Mutating a minibinder against a bacterial DUF1214 domain-containing protein

Target, the DUF1214 domain-containing protein: MGFYGADYRRRAIIAMTGTGANLPKDSIYAPAFVDSGERLLTGAHDYLLHFNKGELPPVDAFWSITVYNERGYLAENPAHRYAISPHLDELNYNSDGSLDILIGTSVPSKIAASNWLPAPEGPFNLILRMYWPKDQVLNGAWLPPAILRI

Starting binder: RVRLNYFRLGLNLYVVVVDLEDETVKRYEYPRSERKKAIAKFRELAKEYGADLDLSDEEFTNLQVVIN

Backbone model:
């Protein structure tokens, strides 16, 4: 029997408890499994997550993006960085007000390291967490941008 | 080698199967009014892959089940 025991279900339950503590207006989690070409996210490639000016996740509290490896765990990396968020990181915005987040296994040479979210070597998924999301998130007028393979 | 996901985004509920061996993603989409159907689909898939969920319907808000 190759099934995961209670520990893995408890990890999933922990995630639900974090989201299920309140109504959807308190928090929304949006996972990402594929790039814009419907290919699985994998550390064999680098990815760009781009937010146009004024199209950041519309929240009253904060948002974050976390990387999970193929086993569903936070991915260990040399930077000990598991998430990226504007409330904990000094993100560099482009001159036009847009934001670029690079997702990949290696520290970038052309974008500030503060905008880099380390990814594991193999398959991974992302979770965008939005706390106190505004109505546009709740009614679907705003959706997360596609993740571009670069 | 399978990841099952249940989540809400916008006006819909999603049940997503990520098969890492086949490199495929299968999506089932439900209006929020059909929450019971979305949960039933997730439980069906979980059972099919041999995962035993000890969760009430009320506890379904955002869930990933990892099956290796």
């Amino acid at each position: 029997m190759g099934f995961y025991g209670a520990d893995y279900r408890r990890r999933a339950i922990i995630a639900m408890t974090g989201t299920g503590a309140n109504l959807p207006k308190d928090s929304i989690y949006a996972p990402a499994f594929v790039d814009s070409g419907e290919r699985l996210l994998t550390g064999a490639h680098d990815y760009l997550l781009h937010f146009n000016k004024g199209e950041l996740p519309p929240v009253d509290a904060f948002w974050s993006i976390t990387v999970y490896n193929e086993r569903g765990y936070l991915a260990e990396n040399p930077a000990h960085r598991y998430a990226i968020s504007p409330h904990l990181d000094e993100l560099n915005y482009n001159s036009d007000g847009s934001l670029d987040i690079l997702i990949g296994t290696s520290v970038p040479s052309k974008i500030a390291a503060s905008n880099w979210l380390p990814a594991p070597e193999g398959p991974f998924n992302l979770i965008l967490r939005m706390y106190w999301p505004k109505d546009q998130v709740l009614n679907g007028a705003w959706l997360p941008p596609a993740i571009l393979r670069i | 080698r399978v990841r099952l996901n249940y989540f809400r985004l916008g006006l819909n509920l999603y049940v997503v199967v990520v098969d890492l061996e086949d490199e495929t993603v299968k999506r089932y989409e439900y209006p929020r009014s059909e929450r019971k159907k979305a949960i039933a689909k997730f439980r069906e898939l979980a059972k099919e892959y041999g995962a035993d969920l000890d969760l009430s319907d009320e506890e379904f808000t955002n869930l990933q089940v990892v099956i290796n």

All structures and effects on binding here are computational predictions, not measurements.

Trial 1. Asn68Phe changes the binder's last residue, which only grazes target Arg71. Following this mutation, the binder is predicted to bind about as tightly as the starting design. Phe68 rests against target Ile13 and Arg71 and makes a backbone hydrogen bond with Arg11, but binder Arg3 loses contact with Arg71. The new contacts bring no clear benefit, so the start remains the working design.

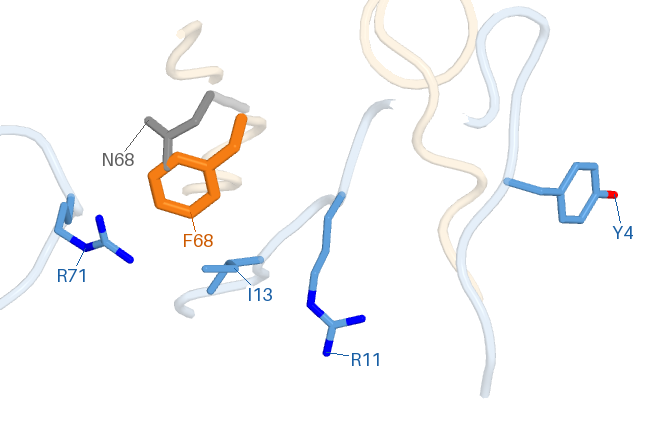
Asn68Phe near target Arg11, Ile13 and Arg71, with the old side chain in gray, the new one in orange and target residues in blue. Throughout, dashed lines are the polar contacts of just the one model drawn; the discussion ignores those that don't recur across predictions.

Trial 2. Leu11Asn replaces a loop leucine that lies against target Asn139. The binder bearing it is expected to engage the target less tightly than the working design does. Asn11 keeps the contact and adds a hydrogen bond to the Asn139 backbone. That bond may not repay the cost of stripping water from a polar side chain, and Leu11 stays.

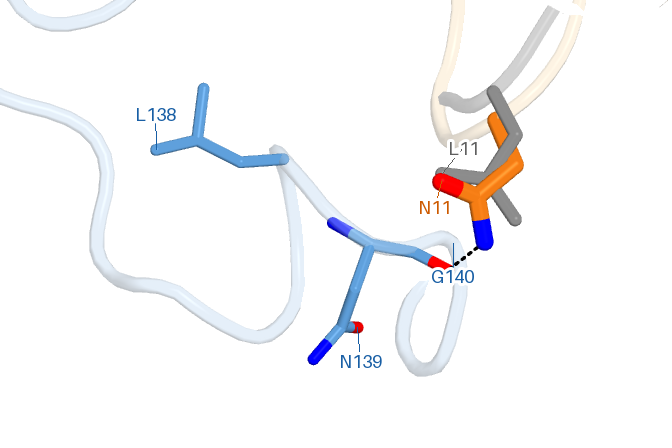
Leu11Asn beside target Leu138, Asn139 and Gly140.

Trial 3. In Arg3Trp/Leu20Asn, the first-strand arginine touches target Glu70 and Arg71 and hydrogen-bonds to the Glu70 backbone, while the loop leucine touches Glu70 and Pro123. In the prediction, the pair appears to boost binding, and it becomes the working design. Trp3 keeps the hydrogen bond and spreads over target Phe33, Glu70, Pro123, Phe124 and Asn125. Asn20 keeps the leucine's partners, and binder Arg1 now reaches Glu70 and Arg71. The indole's coverage of a largely nonpolar patch is the likeliest explanation, though neither mutation is tested alone.

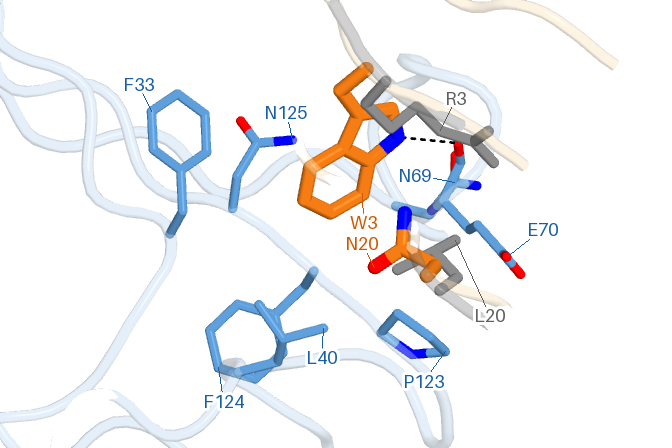
Arg3Trp/Leu20Asn with target Phe33, Glu70, Pro123, Phe124 and Asn125.

Trial 4. Arg1Lys/Tyr49Trp alters the N-terminal arginine, which touches target Glu70 and Arg71, and a helix tyrosine with no lasting target contact. The change does not appreciably alter predicted affinity and is not kept. Lys1 loses a backbone hydrogen bond to Glu70 but has the same neighbors, including the like-charged Arg71. Trp49 stays off the interface, so little changes chemically where the proteins meet.

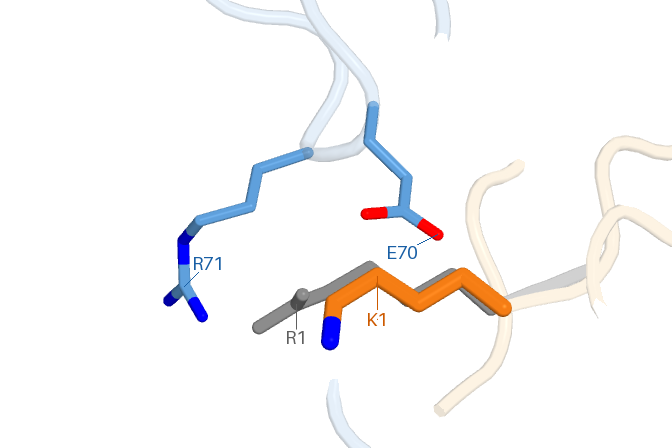
Arg1Lys next to target Glu70 and Arg71.

Trial 5. Tyr6Leu/Gly10Gln changes a first-strand tyrosine with no steady target contact and a loop glycine that skims target Val137 through Gly140. With these mutations, the binder is predicted to bind far less tightly, and both are dropped. Gln10 touches target Asn139, but the pose shifts: binder Leu9 leaves Leu143 and Pro144 for Ile13, and binder Arg8 loses its hydrogen bond to the Leu138 backbone. The loop may need glycine's flexibility, or Tyr6 may support the fold.

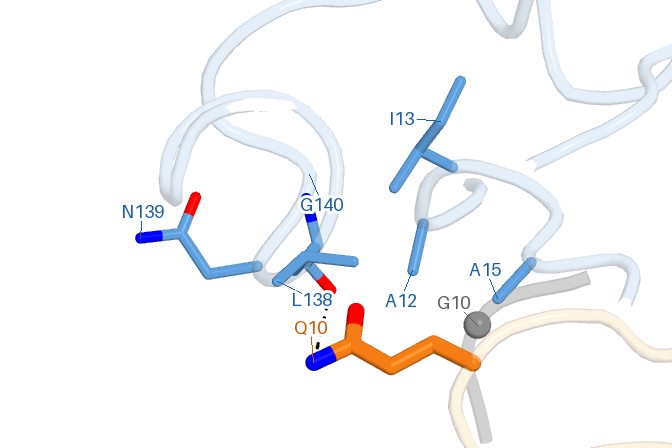
Gly10Gln near target Leu138, Asn139 and Gly140, with the earlier binder overlaid on the variant's pose.

Trial 6. Val66Glu swaps a fourth-strand valine that sits against target Arg71. This binder is expected to engage the target far less tightly than the working design, so Val66 stays. No reliable pose emerges, leaving no new contacts to interpret. A glutamate might seem a natural partner for arginine, but valine's nonpolar surface and preference for strands probably matter more here.

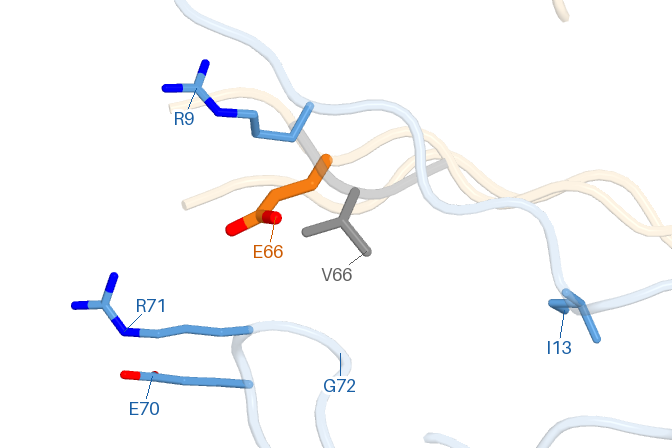
Val66Glu with target Ile13, Glu70 and Arg71.

Trial 7. Glu23Gln/Arg27Glu changes two third-strand residues: Glu23 touches target Leu40, and Arg27 forms a salt bridge with target Glu38. In the model, the pair appears to compromise binding severely and is discarded. Gln23 still touches Leu40, while Glu27 hydrogen-bonds to target Tyr4. Binder Arg8 and Leu9 also lose their holds on Leu138 and Pro144, respectively. Replacing the salt bridge with a like charge is a plausible cause, though it is not isolated.

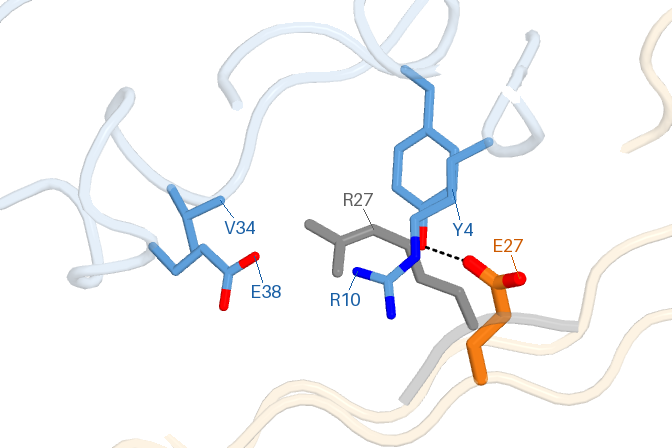
Arg27Glu with target Tyr4, Arg10, Val34 and Glu38.

Trial 8. Leu9Ile/Glu23Tyr replaces the first-strand leucine lying on target Leu143 and Pro144, along with the glutamate beside target Leu40. The change sharply decreases predicted affinity and is not kept. Tyr23 holds on to Leu40, but Ile9 contacts target Ala30 in place of leucine's partners. Isoleucine branches closer to the backbone and may fit this spot poorly, although Tyr23 could share the blame.

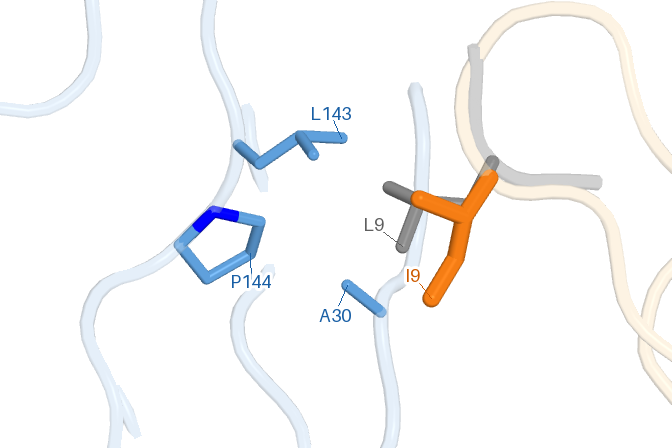
Leu9Ile among target Ala30, Leu143 and Pro144.

Trial 9. Asn5Phe changes a first-strand asparagine that touches target Phe33. Following this mutation, the binder is predicted to bind more tightly, and Phe5 joins the working design. The ring contacts target Pro31, Phe33 and Asn125, and binder Val25 now reaches Phe33 too. This single mutation earns the credit, probably because an aromatic ring covers the proline and phenylalanine better than a small amide, extending the patch under binder Trp3.

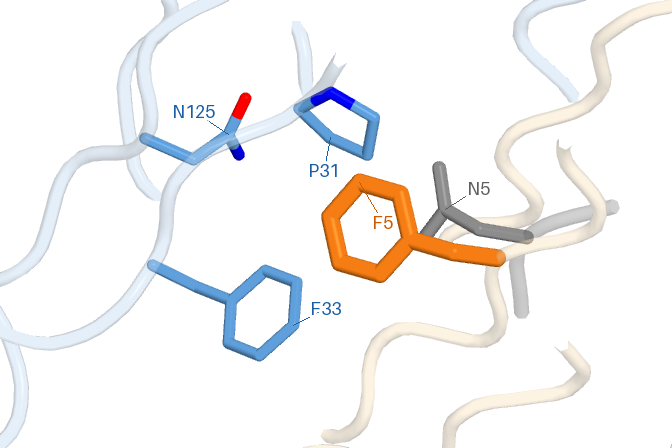
Asn5Phe with target Pro31, Phe33 and Asn125.

Trial 10. Asn20Asp alters the loop residue resting on target Pro123. The binder bearing it is expected to engage the target far less tightly than the working design, so Asn20 stays. The complex has no dependable pose. Since the two side chains are nearly the same shape, the likely problem is the negative charge, placed against a proline and near target Glu70.

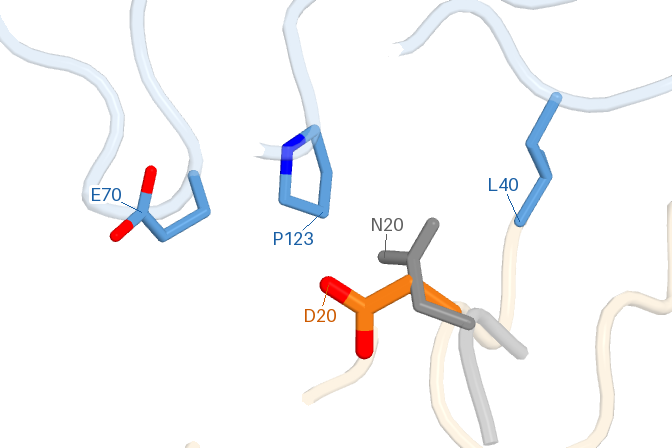
Asn20Asp near target Leu40, Glu70 and Pro123.

Trial 11. Leu9Phe/Val65Phe replaces the leucine on target Leu143 and Pro144 and a fourth-strand valine on target Ile13. Computationally, the pair appears to weaken binding greatly and is dropped. Phe9 keeps the leucine's partners, but Phe65 finds no steady contact and the pose moves. Binder Phe5 loses target Asn125, and Arg8 loses its bond to target Leu138. Extra bulk at 65 may be the trouble, though the two effects cannot be separated.

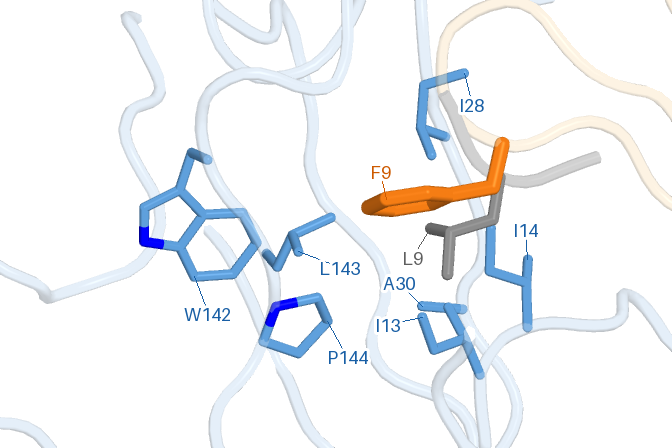
Leu9Phe with target Ile28, Ala30, Trp142, Leu143 and Pro144.

Trial 12. Arg8Tyr/Glu58Asp changes the first-strand arginine that touches target Pro24 and hydrogen-bonds to the Leu138 backbone, plus a loop glutamate with no steady target contact. Predicted affinity is essentially unaltered, and the working design stands. Tyr8 keeps Pro24, which binder Arg32 now also touches, and Asp58 stays off the interface. The Leu138 bond is gone, suggesting that its loss alone does not explain the earlier setbacks.

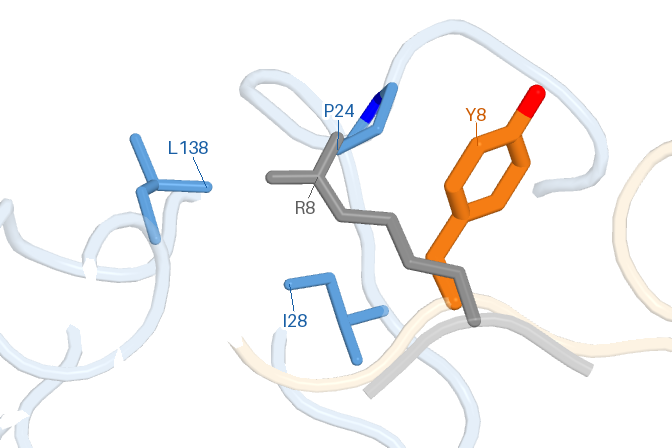
Arg8Tyr with target Pro24, Ile28 and Leu138.

Trial 13. Asn62Lys/Gln64Asp alters two fourth-strand residues: Asn62 touches target Tyr29, and Gln64 brushes target Ile14, Ala15, Met16 and Asn125. With both mutations, the binder is predicted to bind far less tightly, so neither is kept. The pose shifts, with binder Asp64 and Val65 moving onto Tyr29 and Lys62 only grazing target Thr19. Binder Val66 loses Arg71 and Val25 loses Phe33. Two new charges probably suit this uncharged stretch of target poorly.

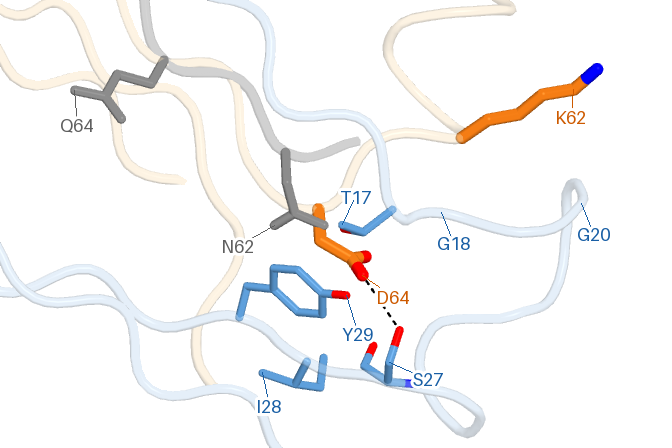
Asn62Lys/Gln64Asp near target Thr17, Gly18 and Tyr29, with the earlier binder overlaid on the variant's pose.

Trial 14. Leu9Tyr changes only the leucine on target Leu143 and Pro144. This binder is expected to engage the target about as tightly as the working design, which keeps Leu9. Tyr9 touches target Ile28, Ala30, Val137, Trp142 and Leu143 and hydrogen-bonds to the Trp142 backbone, while the Pro144 contact and binder Arg8's bond to Leu138 disappear. The site evidently has room for a ring, which points toward Phe65 as the problem in trial 11.

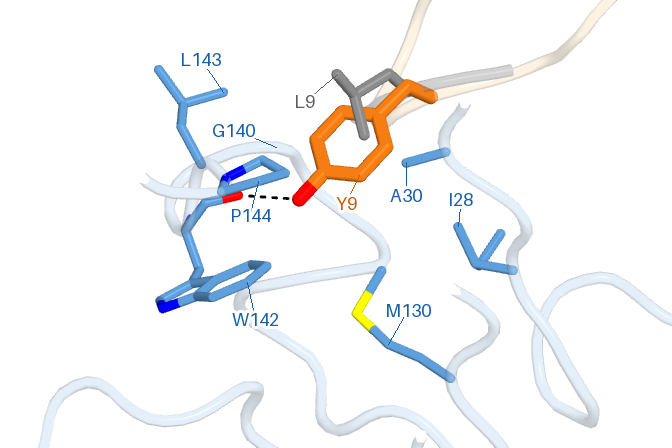
Leu9Tyr with target Ile28, Ala30, Trp142, Leu143 and Pro144.

Trial 15. Gly10Asn/Leu63Pro replaces the glycine skimming target Val137 through Gly140 and a fourth-strand leucine on target Ala15. In the prediction, the pair appears to compromise binding and is set aside. Asn10 makes only glancing contacts, Pro63 just grazes target Thr17, and binder Arg8 loses its bond to Leu138. Proline lacks a backbone NH and tends to disrupt strands, but losing the glycine may also contribute.

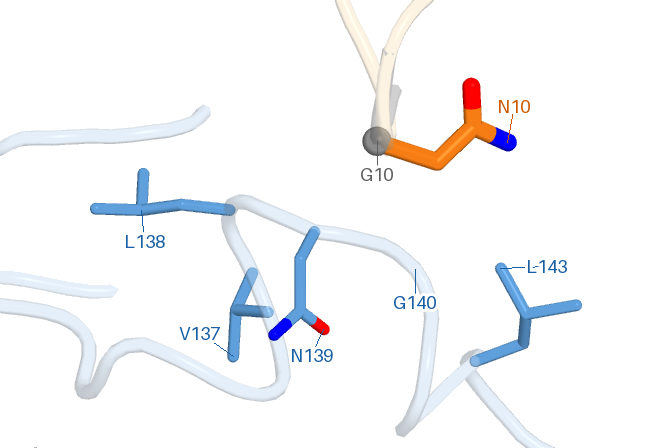
Gly10Asn beside target Val137 through Gly140 and Leu143.

Trial 16. Glu23Ile/Arg27Met puts nonpolar side chains in place of the glutamate on target Leu40 and the arginine paired with target Glu38. The change greatly decreases predicted affinity and is discarded. No trustworthy pose is found. As in trial 7, the salt bridge is removed, but both trials also change Glu23, so either position could be responsible.

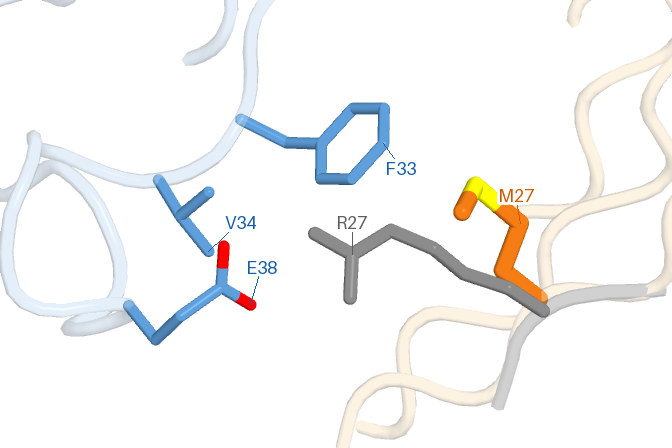
Arg27Met near target Phe33, Val34 and Glu38, with the variant overlaid on the earlier design's pose.

Trial 17. Asn20Leu/Asn62Tyr restores the original leucine at target Pro123 and replaces the asparagine on target Tyr29. Following these mutations, the binder is predicted to bind more tightly, and both enter the working design. Leu20 still touches Pro123. Tyr62 contacts target Tyr29, Pro31 and Ile127 and makes a backbone hydrogen bond with Gly18, while binder Arg1 loses its backbone bond to Glu70. The tyrosine's wider nonpolar contact is the likelier source of the gain, though Leu20 may help.

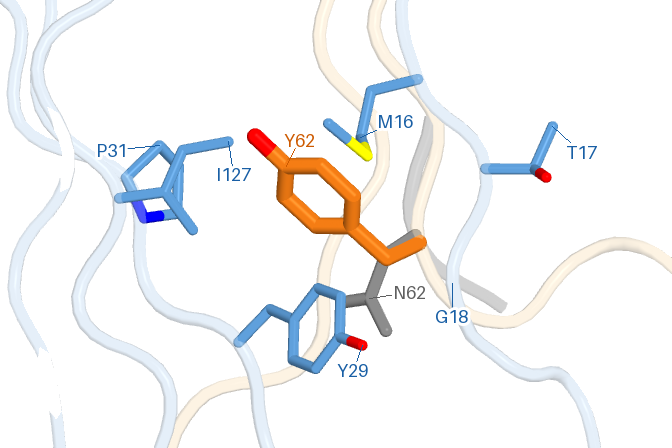
Asn62Tyr with target Gly18, Tyr29, Pro31 and Ile127.

Trial 18. Phe5Trp/Asp19Pro changes the ring lying on target Pro31, Phe33 and Asn125 and a second-strand aspartate that grazes target Leu40. The binder bearing them is expected to engage the target far less tightly than the working design, and both are dropped. The model cannot place it with confidence. Tryptophan may be too large beside binder Trp3, or proline may distort the strand.

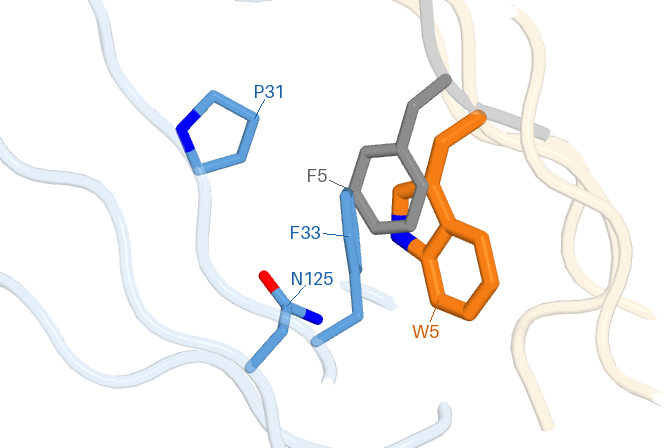
Phe5Trp with target Pro31, Phe33 and Asn125.

Trial 19. Arg8Ile/Asn68Arg replaces the arginine contacting target Pro24 and Leu138 and the terminal asparagine, whose backbone hydrogen-bonds to target Arg11. In the model, the pair appears to be neutral and is not kept. Ile8 only brushes target Pro24, Ile28 and Tyr29, while Arg68 touches Ile14 and makes a backbone hydrogen bond with Ala12. Together with trials 1 and 12, this suggests that both positions are permissive.

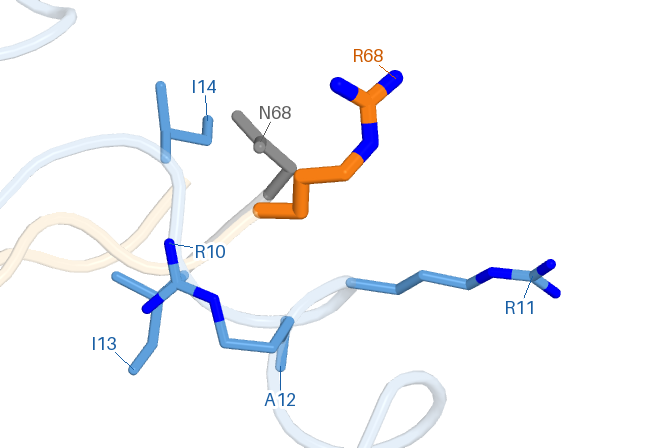
Asn68Arg alongside target Arg10 through Ile14.

The best design is the one from trial 17, which differs from the start by Arg3Trp/Asn5Phe/Asn62Tyr. It is predicted to bind far better than the start, with a confidently modelled interface.

Final binder: RVWLFYFRLGLNLYVVVVDLEDETVKRYEYPRSERKKAIAKFRELAKEYGADLDLSDEEFTYLQVVIN

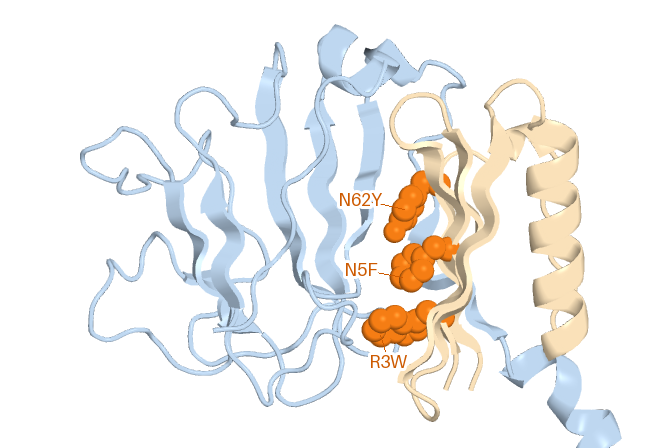
The final complex, with the target in pale blue, the binder in pale orange and side chains that differ from the start as orange spheres.

The predictions favor aromatic side chains over the target's largely nonpolar surface around Tyr29, Pro31, Phe33 and Pro123. Binder Trp3 and Phe5 cover Phe33 and its neighbors, supported by Phe7, Val16, Val18 and Val25, while Tyr62 covers target Tyr29, Pro31 and Ile127. Only Phe5 shows its benefit in isolation.

Around that core, they favor leucine or tyrosine at binder position 9 against target Leu143, leucine over asparagine at 11, an uncharged residue at 20, and valine at 66 against target Arg71. Evidence from paired mutations also supports keeping binder Gly10, Glu23, Val65 and the Arg27 salt bridge to target Glu38. Binder positions 1, 8 and 68 tolerate the substitutions tried.

The clearest thing to avoid is a negative charge at binder position 20 or 66. New charges at 62 and 64 and prolines in the strands also look risky, though they appear only in pairs. Extra contacts or hydrogen bonds at the edges do not by themselves improve predicted binding.